The target was Replication factor A protein 3 from Gigasporaceae.

Target sequence: MSSENPRSPRINSALRAKYRGETVRLIGKVLEASSKTAKLEASDKGQVQVVLKPGLDEPLNPESYIEVIGRVNDDLSIKEYNHLAIRDPFDLEAYDLAVQLWQRYPNIF

Starting minibinder sequence: DEDDELVEILIRLKARMEGKSNAEIIKIIKEVLGGLPKRRRKIFKLLLGAFFYFYFGANTDEDFRREFEELLNQ

Predicted starting complex, target first:
Amino acid sequence: MSSENPRSPRINSALRAKYRGETVRLIGKVLEASSKTAKLEASDKGQVQVVLKPGLDEPLNPESYIEVIGRVNDDLSIKEYNHLAIRDPFDLEAYDLAVQLWQRYPNIF
Amino acid sequence: DEDDELVEILIRLKARMEGKSNAEIIKIIKEVLGGLPKRRRKIFKLLLGAFFYFYFGANTDEDFRREFEELLNQ
């Protein structure tokens, strides 16, 4: 028996409104970061605020790419549960096309 | 639309994988990838990555998982 894993949809910045209160996956380029927050450029070029998980010793590097897994807050920021480094370079334009296809075919993805 | 064709290719790939061994599935995936132009191949690999868990679930065959991930990262 298999389970569908992950349950978290992969989204861009515009899709955050659709998934308020839900856990999502979002890839973006780090534009700026502190110990508590980061601002990402998502695949549709929208900016997304991320409330970082506490306890990080190293700030995220600007211009790097990460995938954030987290909950979409009511103000459309994302509360981070975890993040993963993405190998550079990452083609955000190709990724956004994939996001659009994933949304268009929900019974497949 | 040109990008919608990639989803049709994926649906056909899914049908071709039914009843096949893991080694045969890897061969089929390589064949389909090899038939795509570079840009479409890049997008298709992203679709395959998302599809992988939907189709294979909690498959514990580590050799297959490793080979599949290698294909996606080329």

All structures and binding effects described here were predicted by a model, and experiments might show otherwise.

The first trial made the mutation D4E in the binder's helix 1, where Asp4 lay against the target's Arg104 and Tyr105, forming a salt bridge to the arginine and a hydrogen bond to the tyrosine. Predicted affinity decreased sharply, and the starting design remained the running best. The variant could not be placed reliably on the target. Glutamate keeps the charge but is one carbon longer, so these bonds probably depended on aspartate's shorter reach.

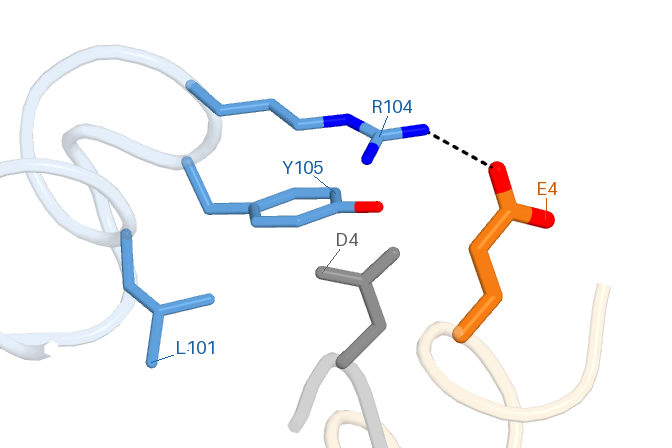
D4E is shown near Leu101, Arg104 and Tyr105, with the old side chain gray, the new one orange and target residues blue. Here and below, any dashes link polar atoms that lie close in one sampled model; the description keeps to bonds found in a majority of the models.

Trial 2 tested L46F in the binder's helix 3, where Leu46 rested on the target's Ala94, Tyr95 and Ala98. The predicted effect was positive, and the variant became the running best. Phe46 kept these partners and also reached Phe90, although the binder's Phe51 left the target's Phe109. The broad ring probably covered more of the nonpolar patch around the small alanines.

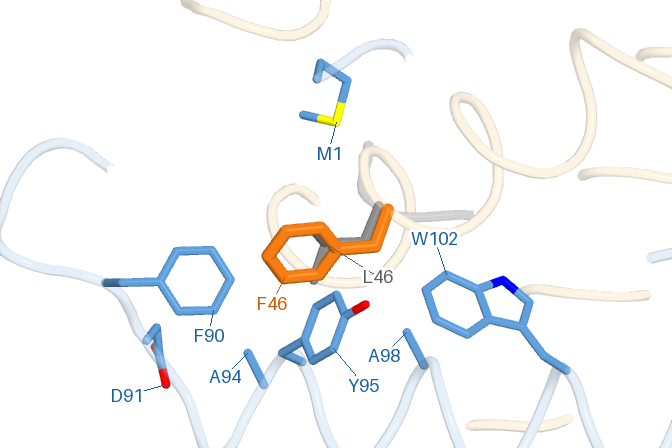
L46F is shown with the target's Phe90, Ala94, Tyr95 and Ala98.

Trial 3 combined I11A, at a helix 1 residue touching the target's Ile108, with F46N at the new ring. The pair was predicted to diminish binding greatly, and no dependable pose emerged. Both mutations removed nonpolar surface, so either could have been responsible.

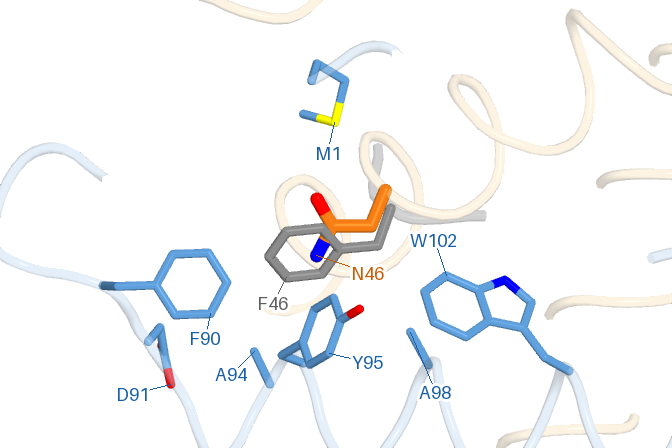
F46N is laid onto the earlier pose, near the target's Phe90 and Tyr95.

Trial 4 introduced D4A, F46I, F54I and E69N. Besides altering the binder's Asp4 and Phe46, it replaced Phe54, which met the target's Phe109 from helix 3, and Glu69 in helix 4, which had no stable partner. The variant was far inferior by the score, and its placement was uncertain. Losing two rings along with the polar bonds of Asp4 plausibly removed too much at once.

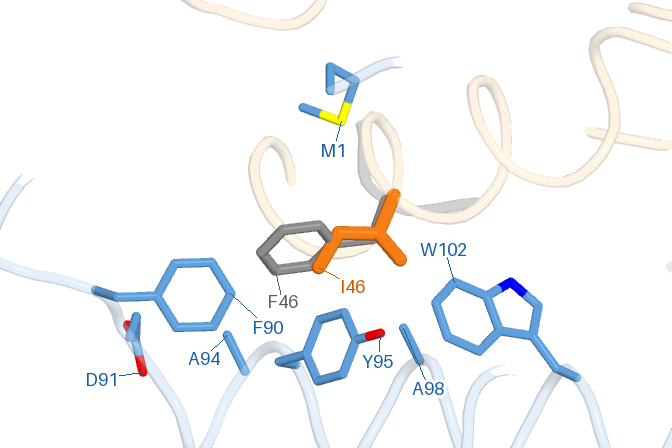
F46I is superimposed on the earlier pose, beside the target's Phe90, Ala94 and Tyr95.

In trial 5, D4A was paired with A50G, at a helix 3 alanine resting on the target's Trp102. Predicted affinity decreased. Ala4 only grazed the target's Tyr105, and Gly50 only grazed Arg10, Trp102 and Phe109. Alanine cannot form the old salt bridge, and glycine tends to loosen helices, so both may have contributed.

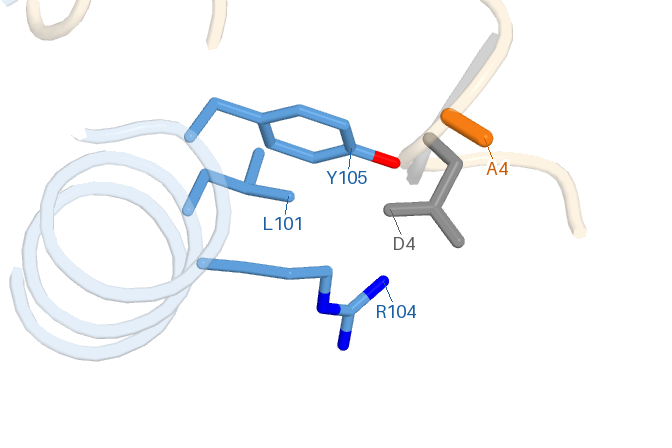
D4A is shown with the target's Leu101, Arg104 and Tyr105.

Trial 6 made A58R at a helix 3 position without steady target contact. Predicted affinity was essentially unchanged, and the mutation was not kept. Arg58 reached the target's Met1, but touching a chain end, which is often mobile, apparently added little.

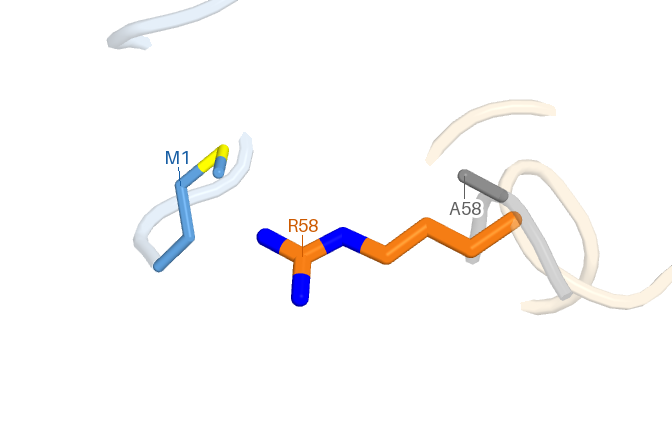
A58R is shown beside the target's Met1.

Trial 7 brought together D3I, K42R and Y53E. In helix 1, Asp3 had touched the target's Leu101; in helix 3, Lys42 had formed a salt bridge with the target's Asp91, and Tyr53 had brushed Ser2 and Arg10. The predicted effect was strongly negative. With no trustworthy pose, the loss could not be traced to one mutation.

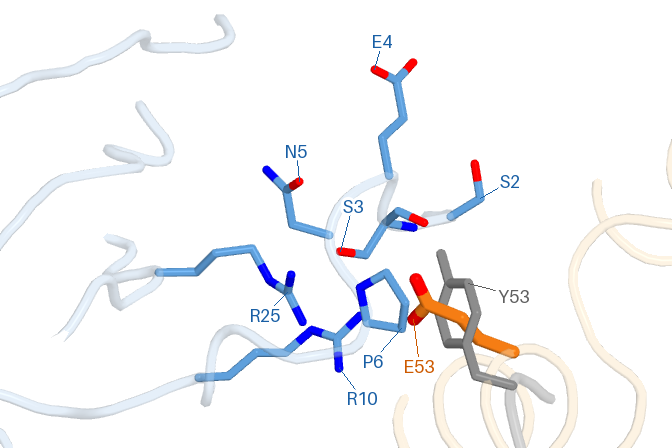
Y53E is laid onto the earlier pose, near the target's Ser2, Arg10 and Arg25.

Trial 8 returned to D4E, now in the binder carrying Phe46, with Asp4 still bonded to the target's Arg104 and Tyr105. The mutation was predicted to diminish binding severely. Glu4 made neither bond and only skimmed these residues, while the binder's Val7 lost the target's Leu101. This supported the idea that side-chain length mattered here.

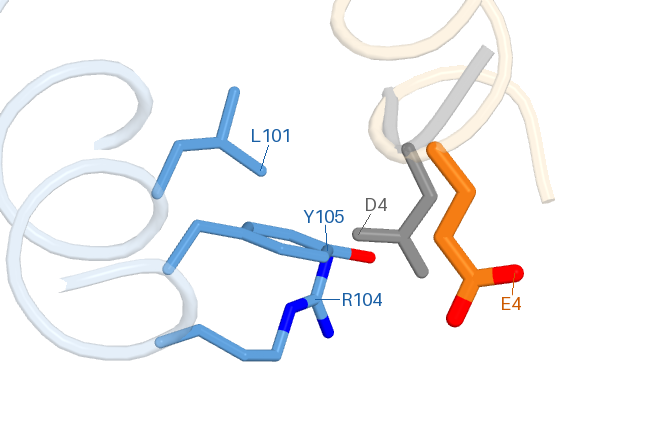
D4E is shown beside the target's Arg104 and Tyr105.

Trial 9 tested D3I alone, replacing the aspartate that lay against the target's Leu101. Predicted affinity decreased steeply, and the model settled on no reliable pose. Isoleucine would seem to suit a leucine neighbor, so the contacts did not explain this. The mutation could, however, have accounted for the loss in trial 7.

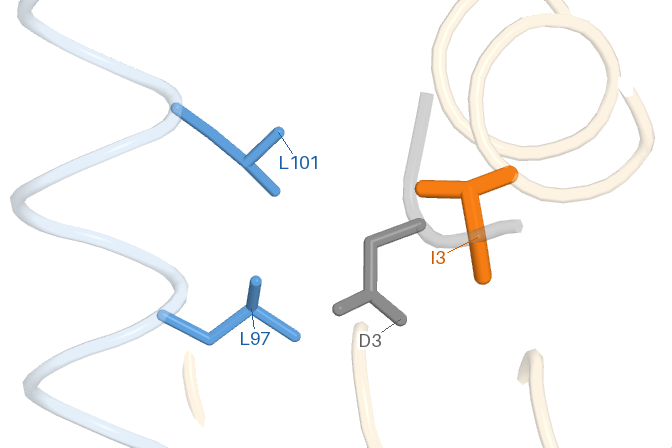
D3I is shown with the target's Leu97 and Leu101.

In trial 10, F54W enlarged the binder's ring next to the target's Phe109. The predicted effect was neutral, and Phe54 stayed. Trp54 made only glancing contact with the target's Arg7, Asn107 and Ile108, suggesting that the extra bulk found no pocket to fill.

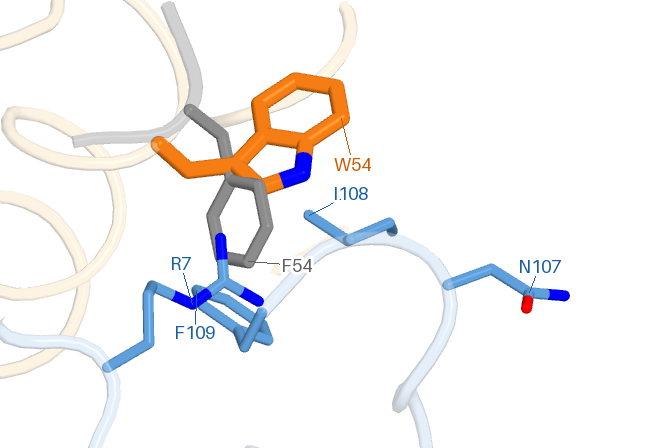
F54W is shown among the target's Arg7, Asn107, Ile108 and Phe109.

Trial 11 combined L10Y, A50Q and Y53E. The binder's Leu10, in helix 1, had touched the target's Phe109, while Ala50 had rested on Trp102 and Tyr53 had brushed Ser2 and Arg10. The variant was far superior by the score and became the running best. Tyr10 covered the target's Ile108 as well as Phe109, Gln50 stayed on Trp102, and Glu53 formed a salt bridge with Arg10. The binder's Val7 also gained Ile108, while Phe54 left Phe109. Wider nonpolar coverage and a new charge pair could both have helped, but neither was tested separately.

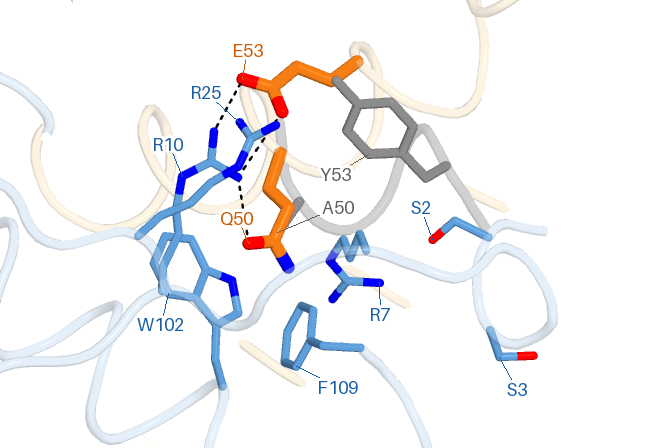
A50Q and Y53E are shown with the target's Arg10, Arg25, Trp102 and Phe109.

Trial 12 paired D3I with I11L. Asp3 now barely reached the target's Leu97 and Leu101, while Ile11 sat against Ile108. The predicted effect was heavily negative. Ile3 spread over the target's Leu97, Gln100, Leu101, Arg104 and Tyr105, but Leu11 hardly met Ile108, and the binder's Asp4, Val7 and Leu47 lost contacts. Despite some gains elsewhere, helix 1 may have shifted into a poorer fit.

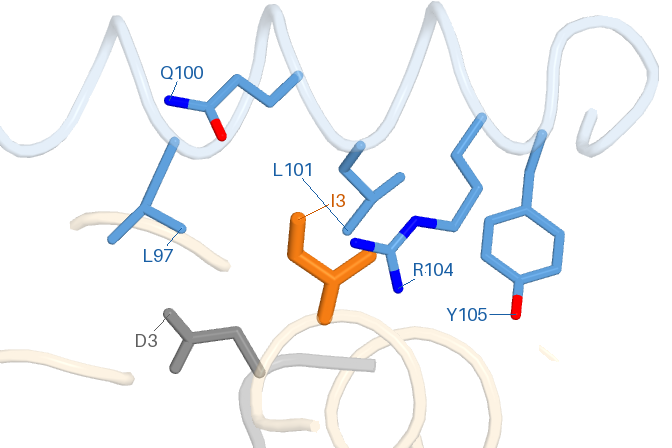
D3I is shown among the target's Leu97, Gln100, Leu101, Arg104 and Tyr105.

Trial 13 joined D4E with R39L. Asp4 still bonded to the target's Arg104 and Tyr105, and Arg39, in helix 3, only grazed Leu97. Predicted affinity increased, and both mutations entered the running best. Leu39 settled against the target's Leu97, a natural nonpolar match. Glu4 again lost its bonds, but the binder's Asp3 took up a salt bridge with Arg104. That substitute and the new leucine contact may have offset a mutation that had been costly alone in earlier designs.

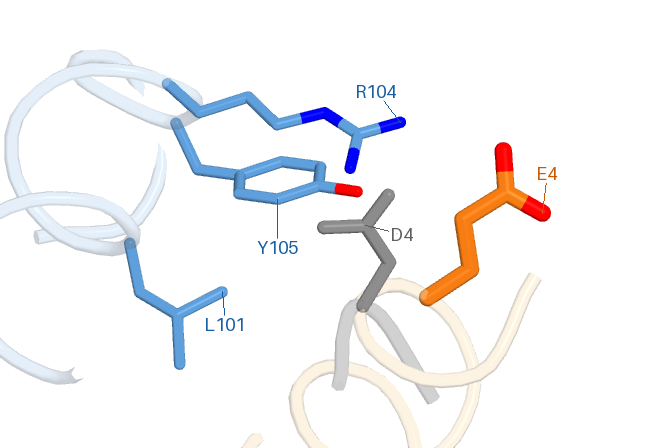
D4E is drawn with the target's Leu101, Arg104 and Tyr105.

Trial 14 made D1S, D3I, R40T and Q50D. Asp1, in the binder's opening loop, and Asp3 both paired with the target's Arg104, and Asp3 also touched Leu101. Arg40 in helix 3 had no steady partner, and Gln50 lay on the target's Trp102. The set was predicted to diminish binding drastically and gave no credible pose. Stripping away the acidic partners of Arg104 was one likely cause, and placing a charge against tryptophan was another.

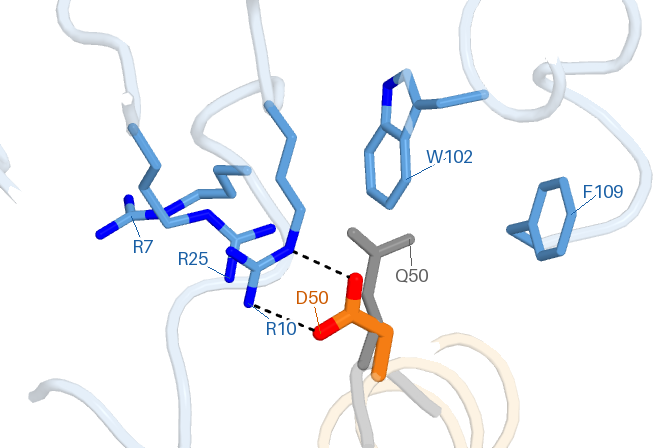
Q50D is shown near the target's Arg10, Trp102 and Phe109.

Trial 15 isolated D3I in this design, where Asp3 contacted the target's Leu101 and Arg104. The variant proved far inferior by the score. Ile3 touched the target's Gln100, Leu101, Arg104 and Tyr105 but could form no salt bridge, and the binder's Val7 and Ile11 lost Phe109 and Ile108, respectively. Since isoleucine had also been costly before that bridge existed, a disturbed seating of helix 1 seemed the more general explanation.

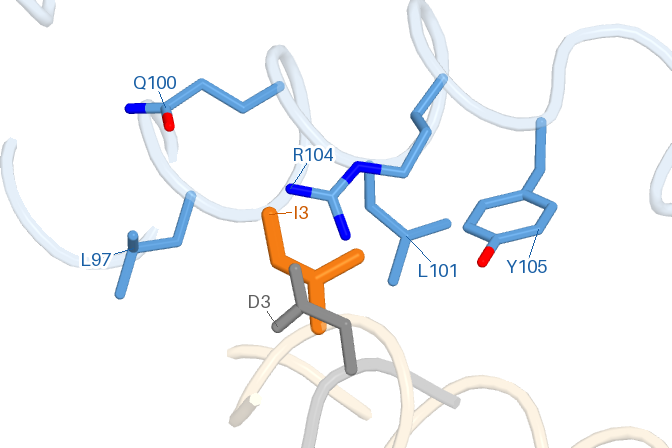
D3I is drawn with the target's Gln100, Leu101, Arg104 and Tyr105.

Trial 16 introduced D3W, I43V, A58R and T60P. Asp3 had contacted the target's Leu101 and Arg104, and Ile43 in helix 3 had rested on Leu97 and Ala98; Ala58 and the loop residue Thr60 had no steady partners. Together these mutations were predicted to boost binding, and all were carried forward. Trp3 lay over the target's Leu97 and Leu101, Val43 added Ala94, and Arg58 and Pro60 made no lasting contact. The binder's Leu39 also gained Ala94, and Leu47 traded Leu101 for Ala98. The flat indole and smaller valine may have let the helices nestle better, though no single mutation could be credited.

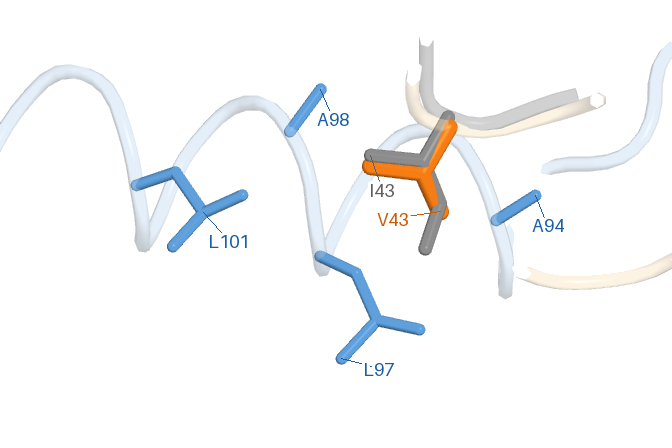
I43V is shown with the target's Ala94, Leu97, Ala98 and Leu101.

Trial 17 tested F54H, at a ring that now leaned on the target's Arg7. Predicted affinity held about level, so Phe54 was retained. His54 kept the contact and added a hydrogen bond to Arg7, which perhaps gained little in competition with water.

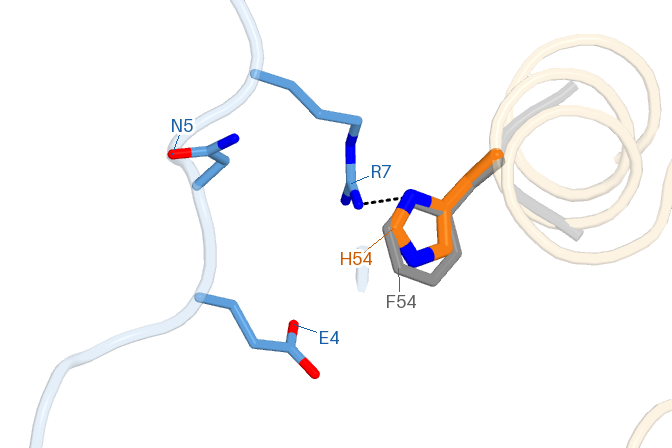
F54H is shown near the target's Glu4, Asn5 and Arg7.

Trial 18 combined L6A, F46W and E53D. Leu6 in helix 1 had skimmed the target's Leu101, Phe46 had contacted Phe90, Ala94, Tyr95, Ala98 and Trp102, and Glu53 had bridged Arg10 and Arg25. The predicted effect was markedly negative, and the binding pose was unresolved. Tryptophan may have overfilled its site, or aspartate may have fallen short of the arginines.

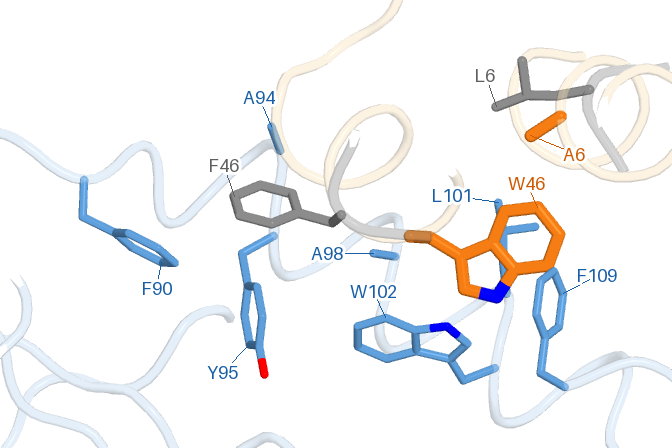
F46W and L6A are laid onto the earlier pose, near the target's Phe90, Tyr95, Leu101 and Trp102.

Trial 19 made D1E, Y10F, L39I and L47Q. Asp1 had paired with the target's Arg104, Tyr10 had covered Ile108 and Phe109, Leu39 had touched Ala94 and Leu97, and Leu47 in helix 3 had sat against Ala98, Trp102 and Phe109. Predicted affinity decreased greatly, with no convincing pose. A polar glutamine amid nonpolar partners was the likeliest cause, although the milder mutations could not be excluded.

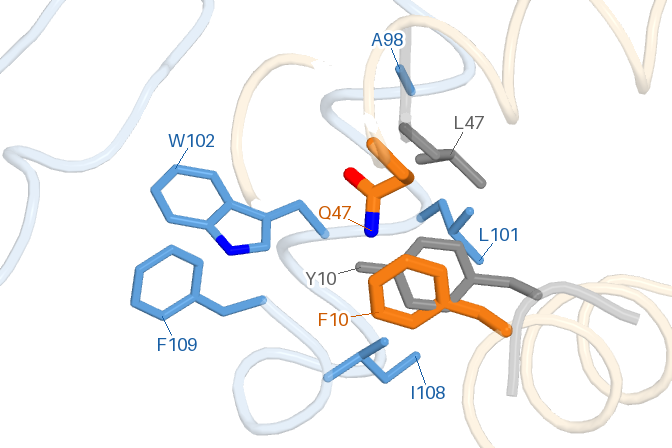
L47Q and Y10F are shown with the target's Ala98, Trp102, Ile108 and Phe109.

The best design overall came from trial 16 and carried D3W, D4E, L10Y, R39L, I43V, L46F, A50Q, Y53E, A58R and T60P. It was far superior to the start by the score, and its interface was predicted with confidence.

Final sequence: DEWEELVEIYIRLKARMEGKSNAEIIKIIKEVLGGLPKLRRKVFKFLLGQFFEFYFGRNPDEDFRREFEELLNQ

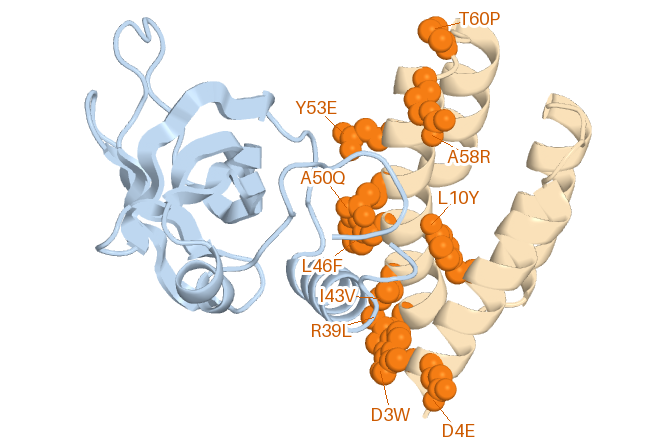
The final complex is shown with the target pale blue, the binder pale orange and the side chains that differ from the start as orange spheres.

Against this target, the predictions favored nonpolar coverage of the helical surface from Ala94 to Trp102 and of the nearby Ile108 and Phe109. The clearest single preference was phenylalanine at binder position 46, reaching the target's Phe90 and Tyr95, with aliphatic residues alongside at 39, 43 and 47. In helix 1, Trp3 covered the target's Leu97 and Leu101, while Val7, Tyr10 and Ile11 gathered around Ile108.

Around this core, the favored design matched charges, with the binder's Asp1 facing Arg104, Lys42 facing Asp91, and Glu53 facing Arg10 and Arg25. Its Gln50 lay on the target's Trp102 and hydrogen-bonded to Arg10. Positions 54 and 58 tolerated the substitutions tried. The predictions disfavored isoleucine at position 3 and replacing Asp4 without compensating changes. Less certainly, because those mutations came in groups, they also disfavored polar residues at 46 and 47, resizing Phe46 and shortening Glu53.